The target is a PadR-family DNA-binding transcriptional regulator from Paenibacillus.

Target sequence: MLNTLSYGLLGLLTSESMSGYDLMLRIQPFWQAKHSQIYPLLAKLEKSGYVQYERIEQRDKPDKKVYTITEKGRTAVMAWLGEPPTEATTRDELSLKSQCIWLADKELVIPLFLTRRKQLDTKMAYYEKLLSRISEDEQHVHSPKFGDYILLNRAISVAEAHMKWCNWVVSMLEQAKEQESSQ

Starting binder: MDEFDFEEVANLDDLSFMRYLLSKAREIAENDDGKDLEDVYSFMYFYEILYEIVNKDDPEERSILEQMEKLKKRFREKYPDYEEFRRELR

Backbone model:
Amino acid sequence: MLNTLSYGLLGLLTSESMSGYDLMLRIQPFWQAKHSQIYPLLAKLEKSGYVQYERIEQRDKPDKKVYTITEKGRTAVMAWLGEPPTEATTRDELSLKSQCIWLADKELVIPLFLTRRKQLDTKMAYYEKLLSRISEDEQHVHSPKFGDYILLNRAISVAEAHMKWCNWVVSMLEQAKEQESSQ
Amino acid sequence: MDEFDFEEVANLDDLSFMRYLLSKAREIAENDDGKDLEDVYSFMYFYEILYEIVNKDDPEERSILEQMEKLKKRFREKYPDYEEFRRELR
């Protein structure tokens, strides 16, 4: 009965206990989720016995809820790992717009790709920062950090490929633009 | 503790979810008579989540937190031992 996001949250908790805020941050690179999804799912997981939490007093702040996976939760994750994953999907508005850019002024289109390139640079810098926090001895297959390690490497590889695509499209548009102004 | 109404929260963006949290806390605080520790626990549940998710650098999100802080101040006045009761609910 658990949905995929619920299993994602449980999976992150197998390696360490963390707050709902930290779960939100840790899952974003791999699974787009909203606070309105995460917090109600955590409440449901707690009520059903898959996680538990404790309140941690903080200096000058409200208590922080830190979630920990239970044995029931671990058993659910192990069973879920035995099931084949669903087909991967992506949705990217820029990709849909790209089908139509031949209709538009190149000066309108080039900025779309330049903006995407800047966003990818920012994401890549962030992922590289997170990756640098995983020490060499945590990068092996049996490390609790192994999942983070391979997923951050995947995120960087995807961003790099996307960057190459943007650069190539901009190059083609700039060449056409230069040809037009020399005429 | 009150569960979320999944139909109400489904598909809310972050800002709408923050407003939902404020609305739930306000409902509790306005209907509370100062004699029900479950109201204290329920209020703190929504307050703690809102505080955790608000980006204080975003003016609109900060405004929602400010409204929640004012609400908490008024709610606390109904419970002179509010902090002691909160600790006992752990």

Every structure and binding outcome here comes from computation; nothing was measured.

What does E3W+I49M+E52V do to the starting binder?

Prediction: Much weaker binding is expected, with no reliable pose. In the parent, E3 forms a salt bridge with target K47, I49 rests on target Y39, and E52 hydrogen-bonds to Y39 and the target's Y21 backbone. Valine cannot make those bonds, though any of the changes could be responsible.

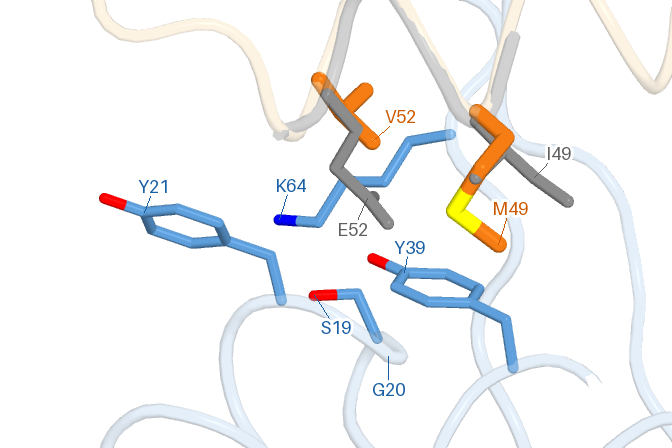
E52V and I49M overlaid on the parent's pose near target Y21 and Y39, with old side chains gray, new ones orange and target residues blue. Only one of the repeated predictions is pictured each time, with dashes for its possible hydrogen bonds; the text follows the consensus of the predictions, so the two can differ.

How does F4Y+Y41R+I49V compare with the starting binder?

Prediction: This variant is predicted to bind more tightly and becomes the parent. Loop residue Y4 keeps phenylalanine's packing on target Y39, P40 and A43, and the smaller V49 still reaches Y39. R41 gives up a hydrogen bond to target Y53. These contacts do not explain the gain.

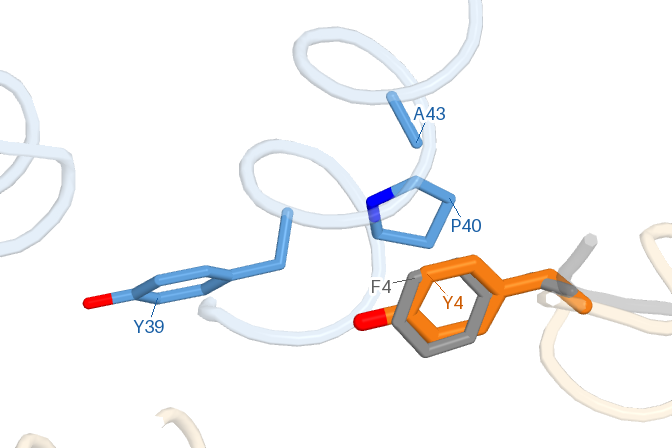
F4Y beside target Y39, P40 and A43.

What follows from M1R+D14E+E48R+I53P?

Prediction: The combination is predicted to be very harmful. E14 still bonds to target H35, but R48 replaces a salt bridge to target R55 with a like-charge pairing. Proline, which tends to disrupt helices, loses I53's contact with target Y39 in helix 3. The binder's R86 also loses its bridge to target D63.

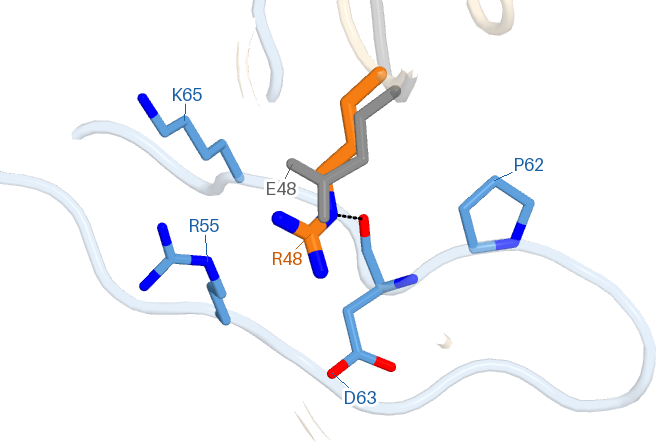
E48R among target R55, D63 and K65.

What about Y4L+V9I+Y51Q+R86H?

Prediction: Binding is predicted to be far weaker. L4 no longer reaches target A43, Q51 loses target K61, and H86 cannot sustain the salt bridge to target D63. I9 stays on target P40. The losses apparently outweigh new contacts from the binder's F6 and A10.

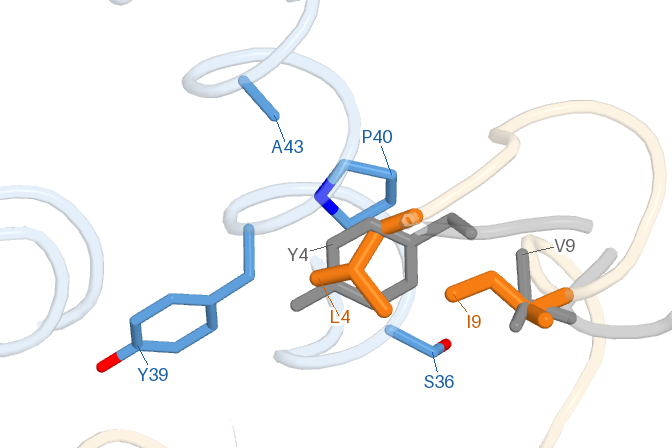
Y4L and V9I near target Y39, P40 and A43.

How does F6Y+F17L+Y45L+E48N fare?

Prediction: It is predicted to bind much more weakly, and its placement is uncertain. The parent's F17, in helix 2, spans target H35, S36, Y39 and P40, a patch leucine may cover poorly. N48 also removes the charge that pairs with target R55.

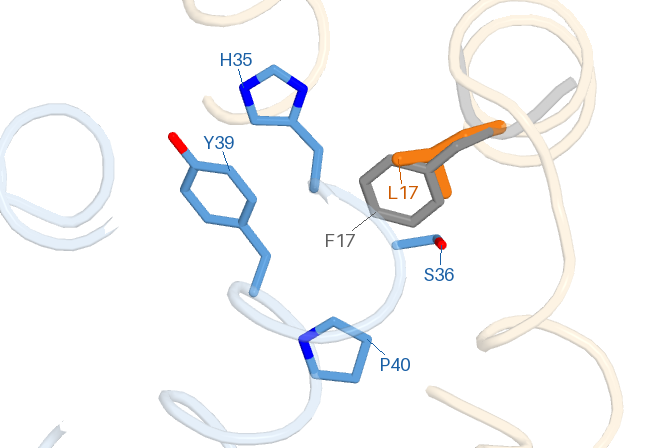
F17L against target H35, S36, Y39 and P40.

What is the effect of V9L+L12H+Y51F+E52D?

Prediction: A large loss of binding is predicted, with no dependable model of the complex. Aspartate keeps E52's charge but may be too short to bond with target Y21 and Y39. The other changes alter residues touching target P40, S36, K61 and P62, so the cause stays open.

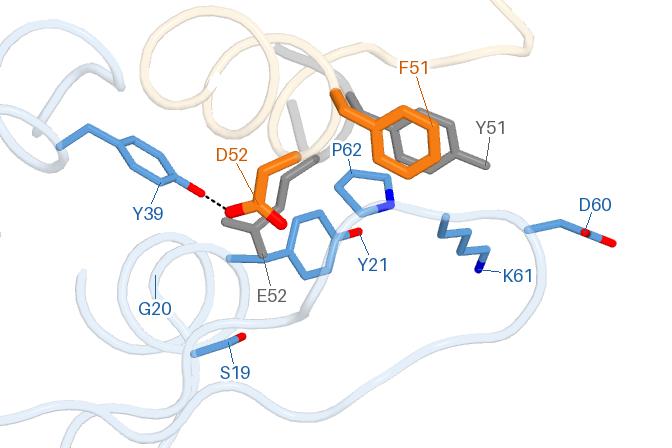
E52D and Y51F near target Y21, Y39 and P62.

Where does E3D+Y4W+F17A+E48A lead?

Prediction: These changes are predicted to be strongly harmful, leaving no clear pose. The alanines remove F17's broad packing and E48's salt bridge to target R55. Tryptophan may also crowd Y4's place beside target P40.

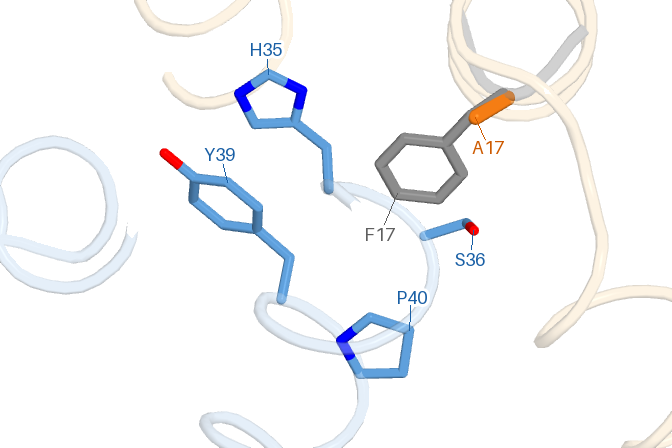
F17A overlaid on the parent's pose at target H35, S36, Y39 and P40.

What happens with E3D+Y4E+L12A+I53P?

Prediction: Far weaker binding is expected, and the binder finds no convincing position. Glutamate puts a charge where Y4's ring lies on target Y39, P40 and A43. Proline may distort the helix that holds I53 against target H35 and Y39.

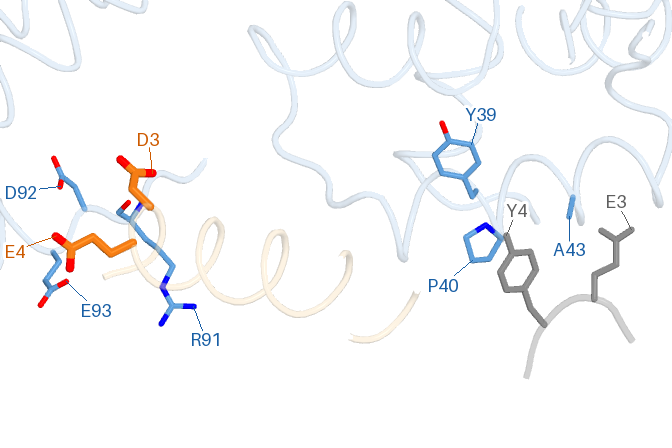
Y4E and E3D overlaid on the parent's pose, with target Y39, P40 and A43.

How does Y4R+E48Y+I53Y perform?

Prediction: The variant is predicted to bind far more weakly, without a trustworthy pose. It trades Y4's packing ring for a charge, removes the acid facing target R55, and adds bulk where I53 meets target H35 and Y39. Each could plausibly spoil the fit.

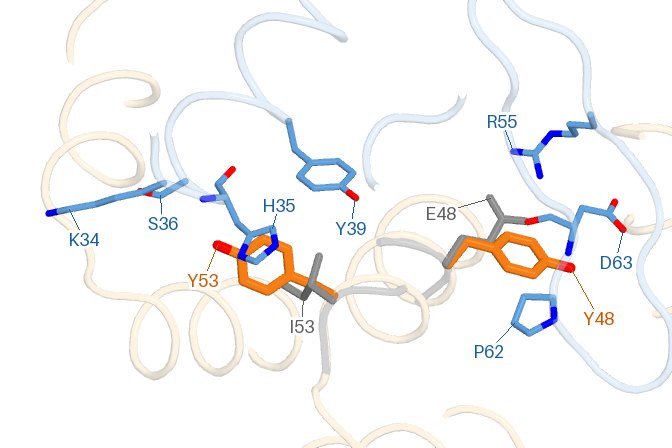
I53Y and E48Y overlaid on the parent's pose near target H35, Y39 and R55.

What does M1S+A10E+Y45D+R76K bring?

Prediction: The set is predicted to be helpful, and this variant becomes the parent. In helix 3, Y45 only grazes the target, whereas D45 forms salt bridges with both R55 and K65 on the target's strands. That charge match is the likeliest explanation, though it is not tested alone. S1 and E10 make only glancing contact, and K76 makes no lasting one.

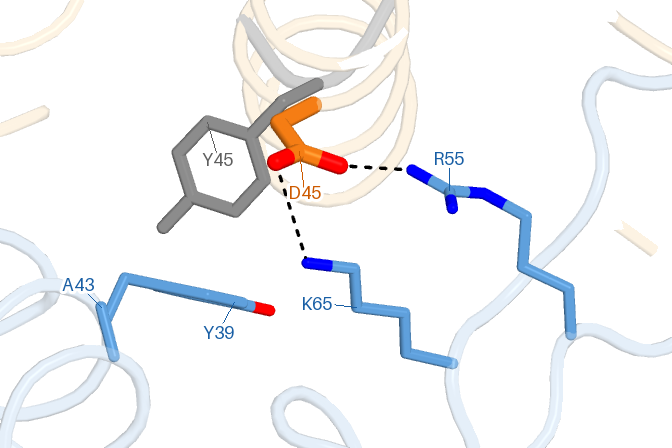
Y45D beside target R55 and K65.

How does the binder respond to E10L+F17I+R41E?

Prediction: Modelled binding falls sharply, and no pose is reliable. E41 would remove a like-charge pairing with target R55, which looks favorable on its own. Branched isoleucine, however, may not replace F17's flat ring across target H35, S36, Y39 and P40.

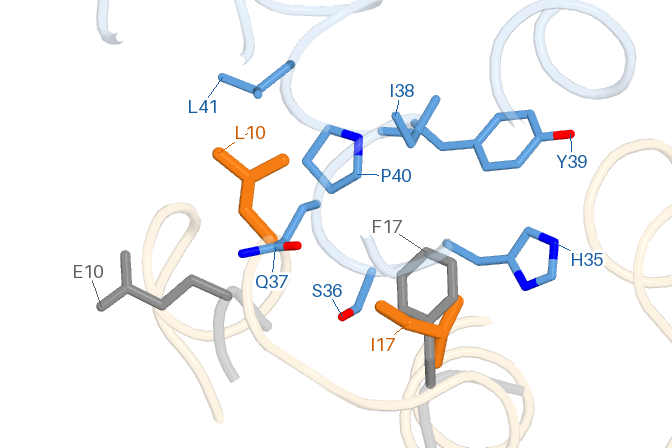
F17I and E10L overlaid on the parent's pose near target H35, Q37 and P40.

What comes of Y47R+E52N+I64V?

Prediction: The changes are predicted to be harmless, with no real gain, so the parent stays. R47 still lies against target P62, and N52 keeps the packing on target Y21 and hydrogen bond to Y39, suggesting that position 52 needs no charge. V64 sits off the interface. The binder's E48 loses its bridge to target R55 but gains packing nearby.

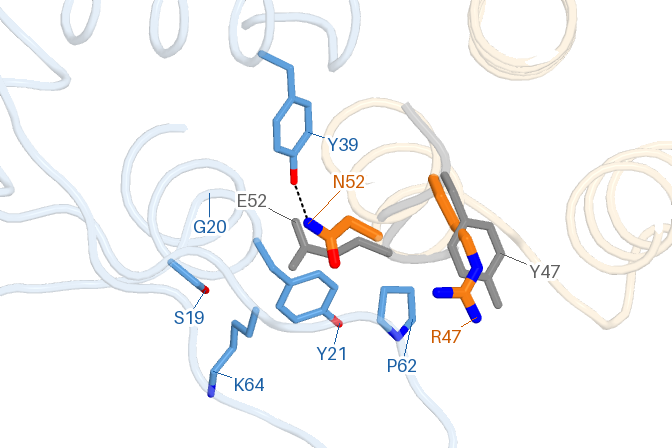
E52N and Y47R near target Y21, Y39 and P62.

What about F6Y+E48R+L89E?

Prediction: This variant is predicted to bind more weakly. Y6 retains the packing on target P40 and L41, and E89 gains a salt bridge to target R55. But R48 brings positive charge up to both R55 and K65 of the target, and repulsion probably outweighs the gain.

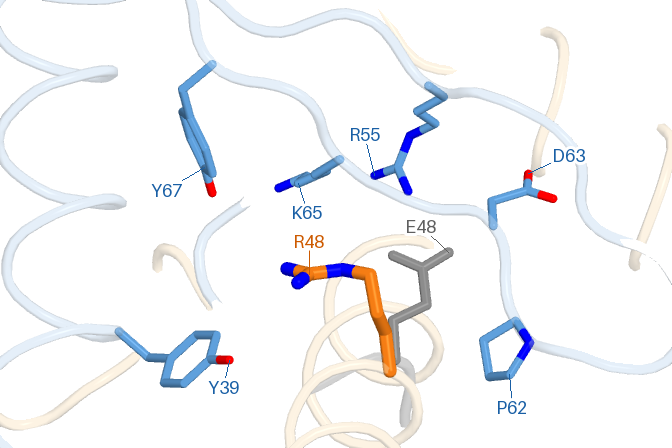
E48R near target R55 and K65.

How does L12M+S16E+Y47R compare?

Prediction: Binding is predicted to be about the same, and the parent is kept. Loop residue 12 bonds to target S36 through its backbone, which methionine does as well as leucine. E16 has no lasting target contact, and R47 again rests on target P62.

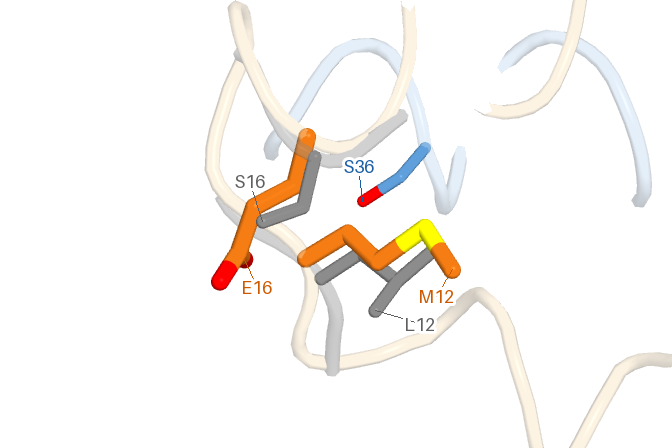
L12M and S16E with target S36.

What does S1F+E48D+E52R do?

Prediction: Together these are predicted to be very harmful. F1 makes no stable contact, while D48 preserves the salt bridge to target R55. R52 still touches target Y21 but loses the hydrogen bond to Y39, making it the leading suspect.

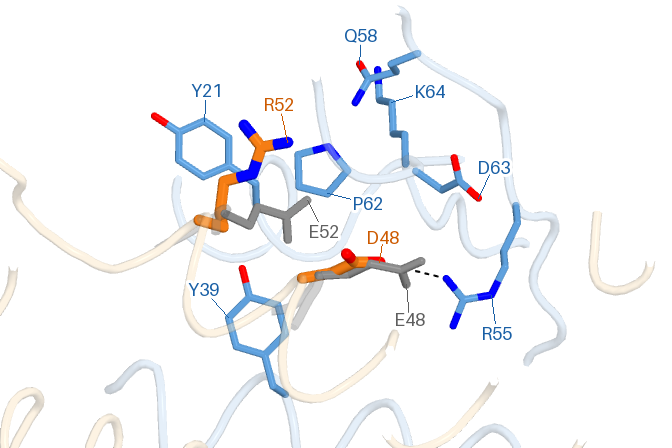
E52R and E48D near target Y21, Y39 and R55.

How does L12F+D14Y+R41S+E52L turn out?

Prediction: Much weaker binding is predicted, with no settled pose. Leucine cannot supply E52's hydrogen bond to target Y39, and a bulky tyrosine replaces the D14 that bonds to target H35. Losing these polar links may be the cause.

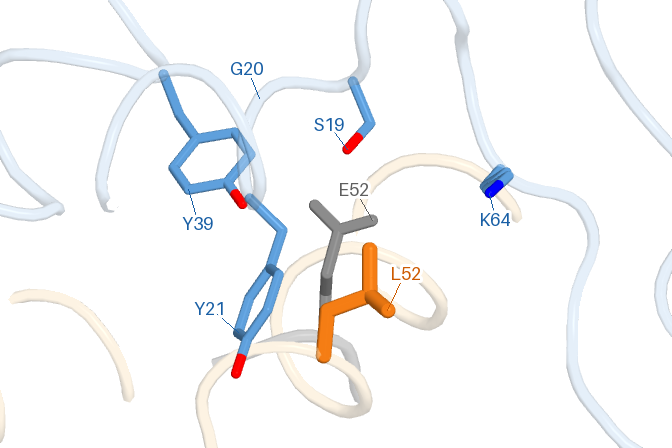
E52L overlaid on the parent's pose beside target Y21 and Y39.

What results from E10L+L12Y+D45N+R90K?

Prediction: The variant is expected to bind more weakly. L10 gains packing on target Q37, and Y12 keeps the backbone bond to target S36. However, N45 reduces the salt bridges with target R55 and K65 to hydrogen bonds, and K90 loses arginine's bridges to target E57 and D63. Weaker charge pairing probably accounts for the drop.

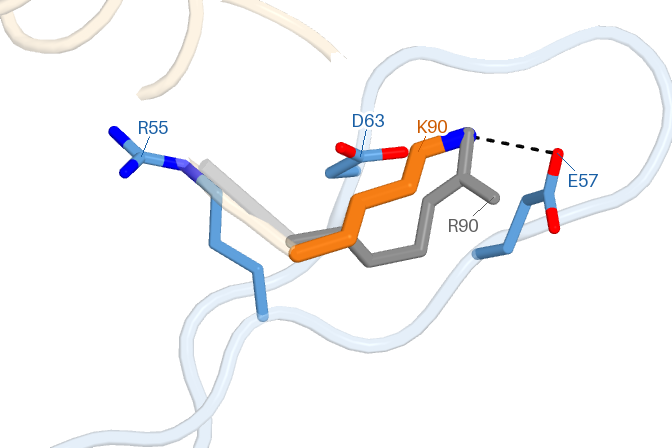
R90K near target R55, E57 and D63.

What is the effect of F6W+V9N+I53Y?

Prediction: The set is predicted to be strongly harmful, and the pose is unresolved. Larger rings replace F6 on target P40 and L41 and I53 on target H35 and Y39, while polar asparagine replaces V9 on P40. Crowding or poorer nonpolar packing could explain it.

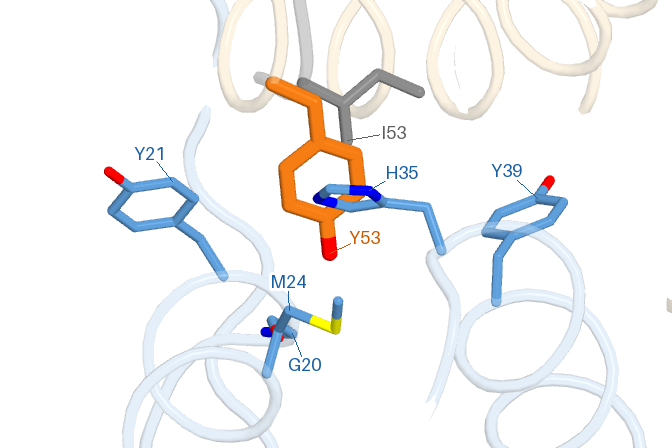
I53Y near target H35 and Y39.

The best design carries F4Y+Y41R+I49V and M1S+A10E+Y45D+R76K. It has a confidently modelled interface and is predicted to bind much more tightly than the starting binder.

Final binder: SDEYDFEEVENLDDLSFMRYLLSKAREIAENDDGKDLEDVRSFMDFYEVLYEIVNKDDPEERSILEQMEKLKKRFKEKYPDYEEFRRELR

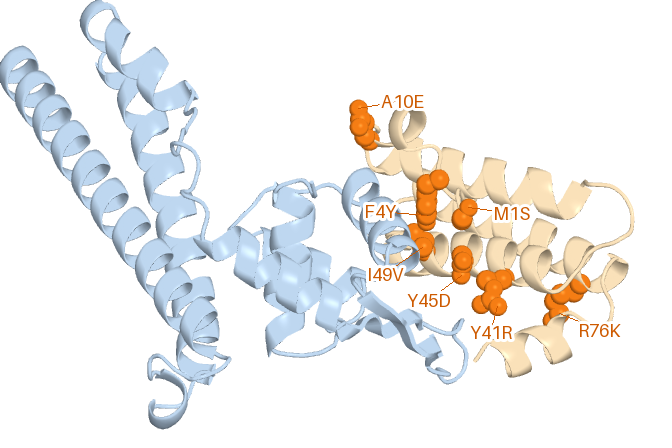
The final complex, with the target pale blue, the binder pale orange and side chains that differ from the start as orange spheres.

The predictions favor nonpolar cover for the target's H35 to A43 stretch: aromatic rings at binder positions 4, 6 and 17, and compact aliphatic side chains at 9, 49 and 53. Around it, they favor hydrogen bonds from binder D14 to target H35 and from glutamate or asparagine at 52 to target Y39. Target R55 and K65 suit acids at binder 45 and 48, target E57 and D63 suit the binder's R86 and R90, and target K61 and P62 suit its Y51. Binder positions 12 and 47 tolerate some variety.

Because changes come in groups, the warnings are inferences. The predictions argue against replacing F17 with a smaller side chain, putting charge at binder position 4, arginine at 48, proline or tyrosine at 53, or a nonpolar residue, arginine or aspartate at 52.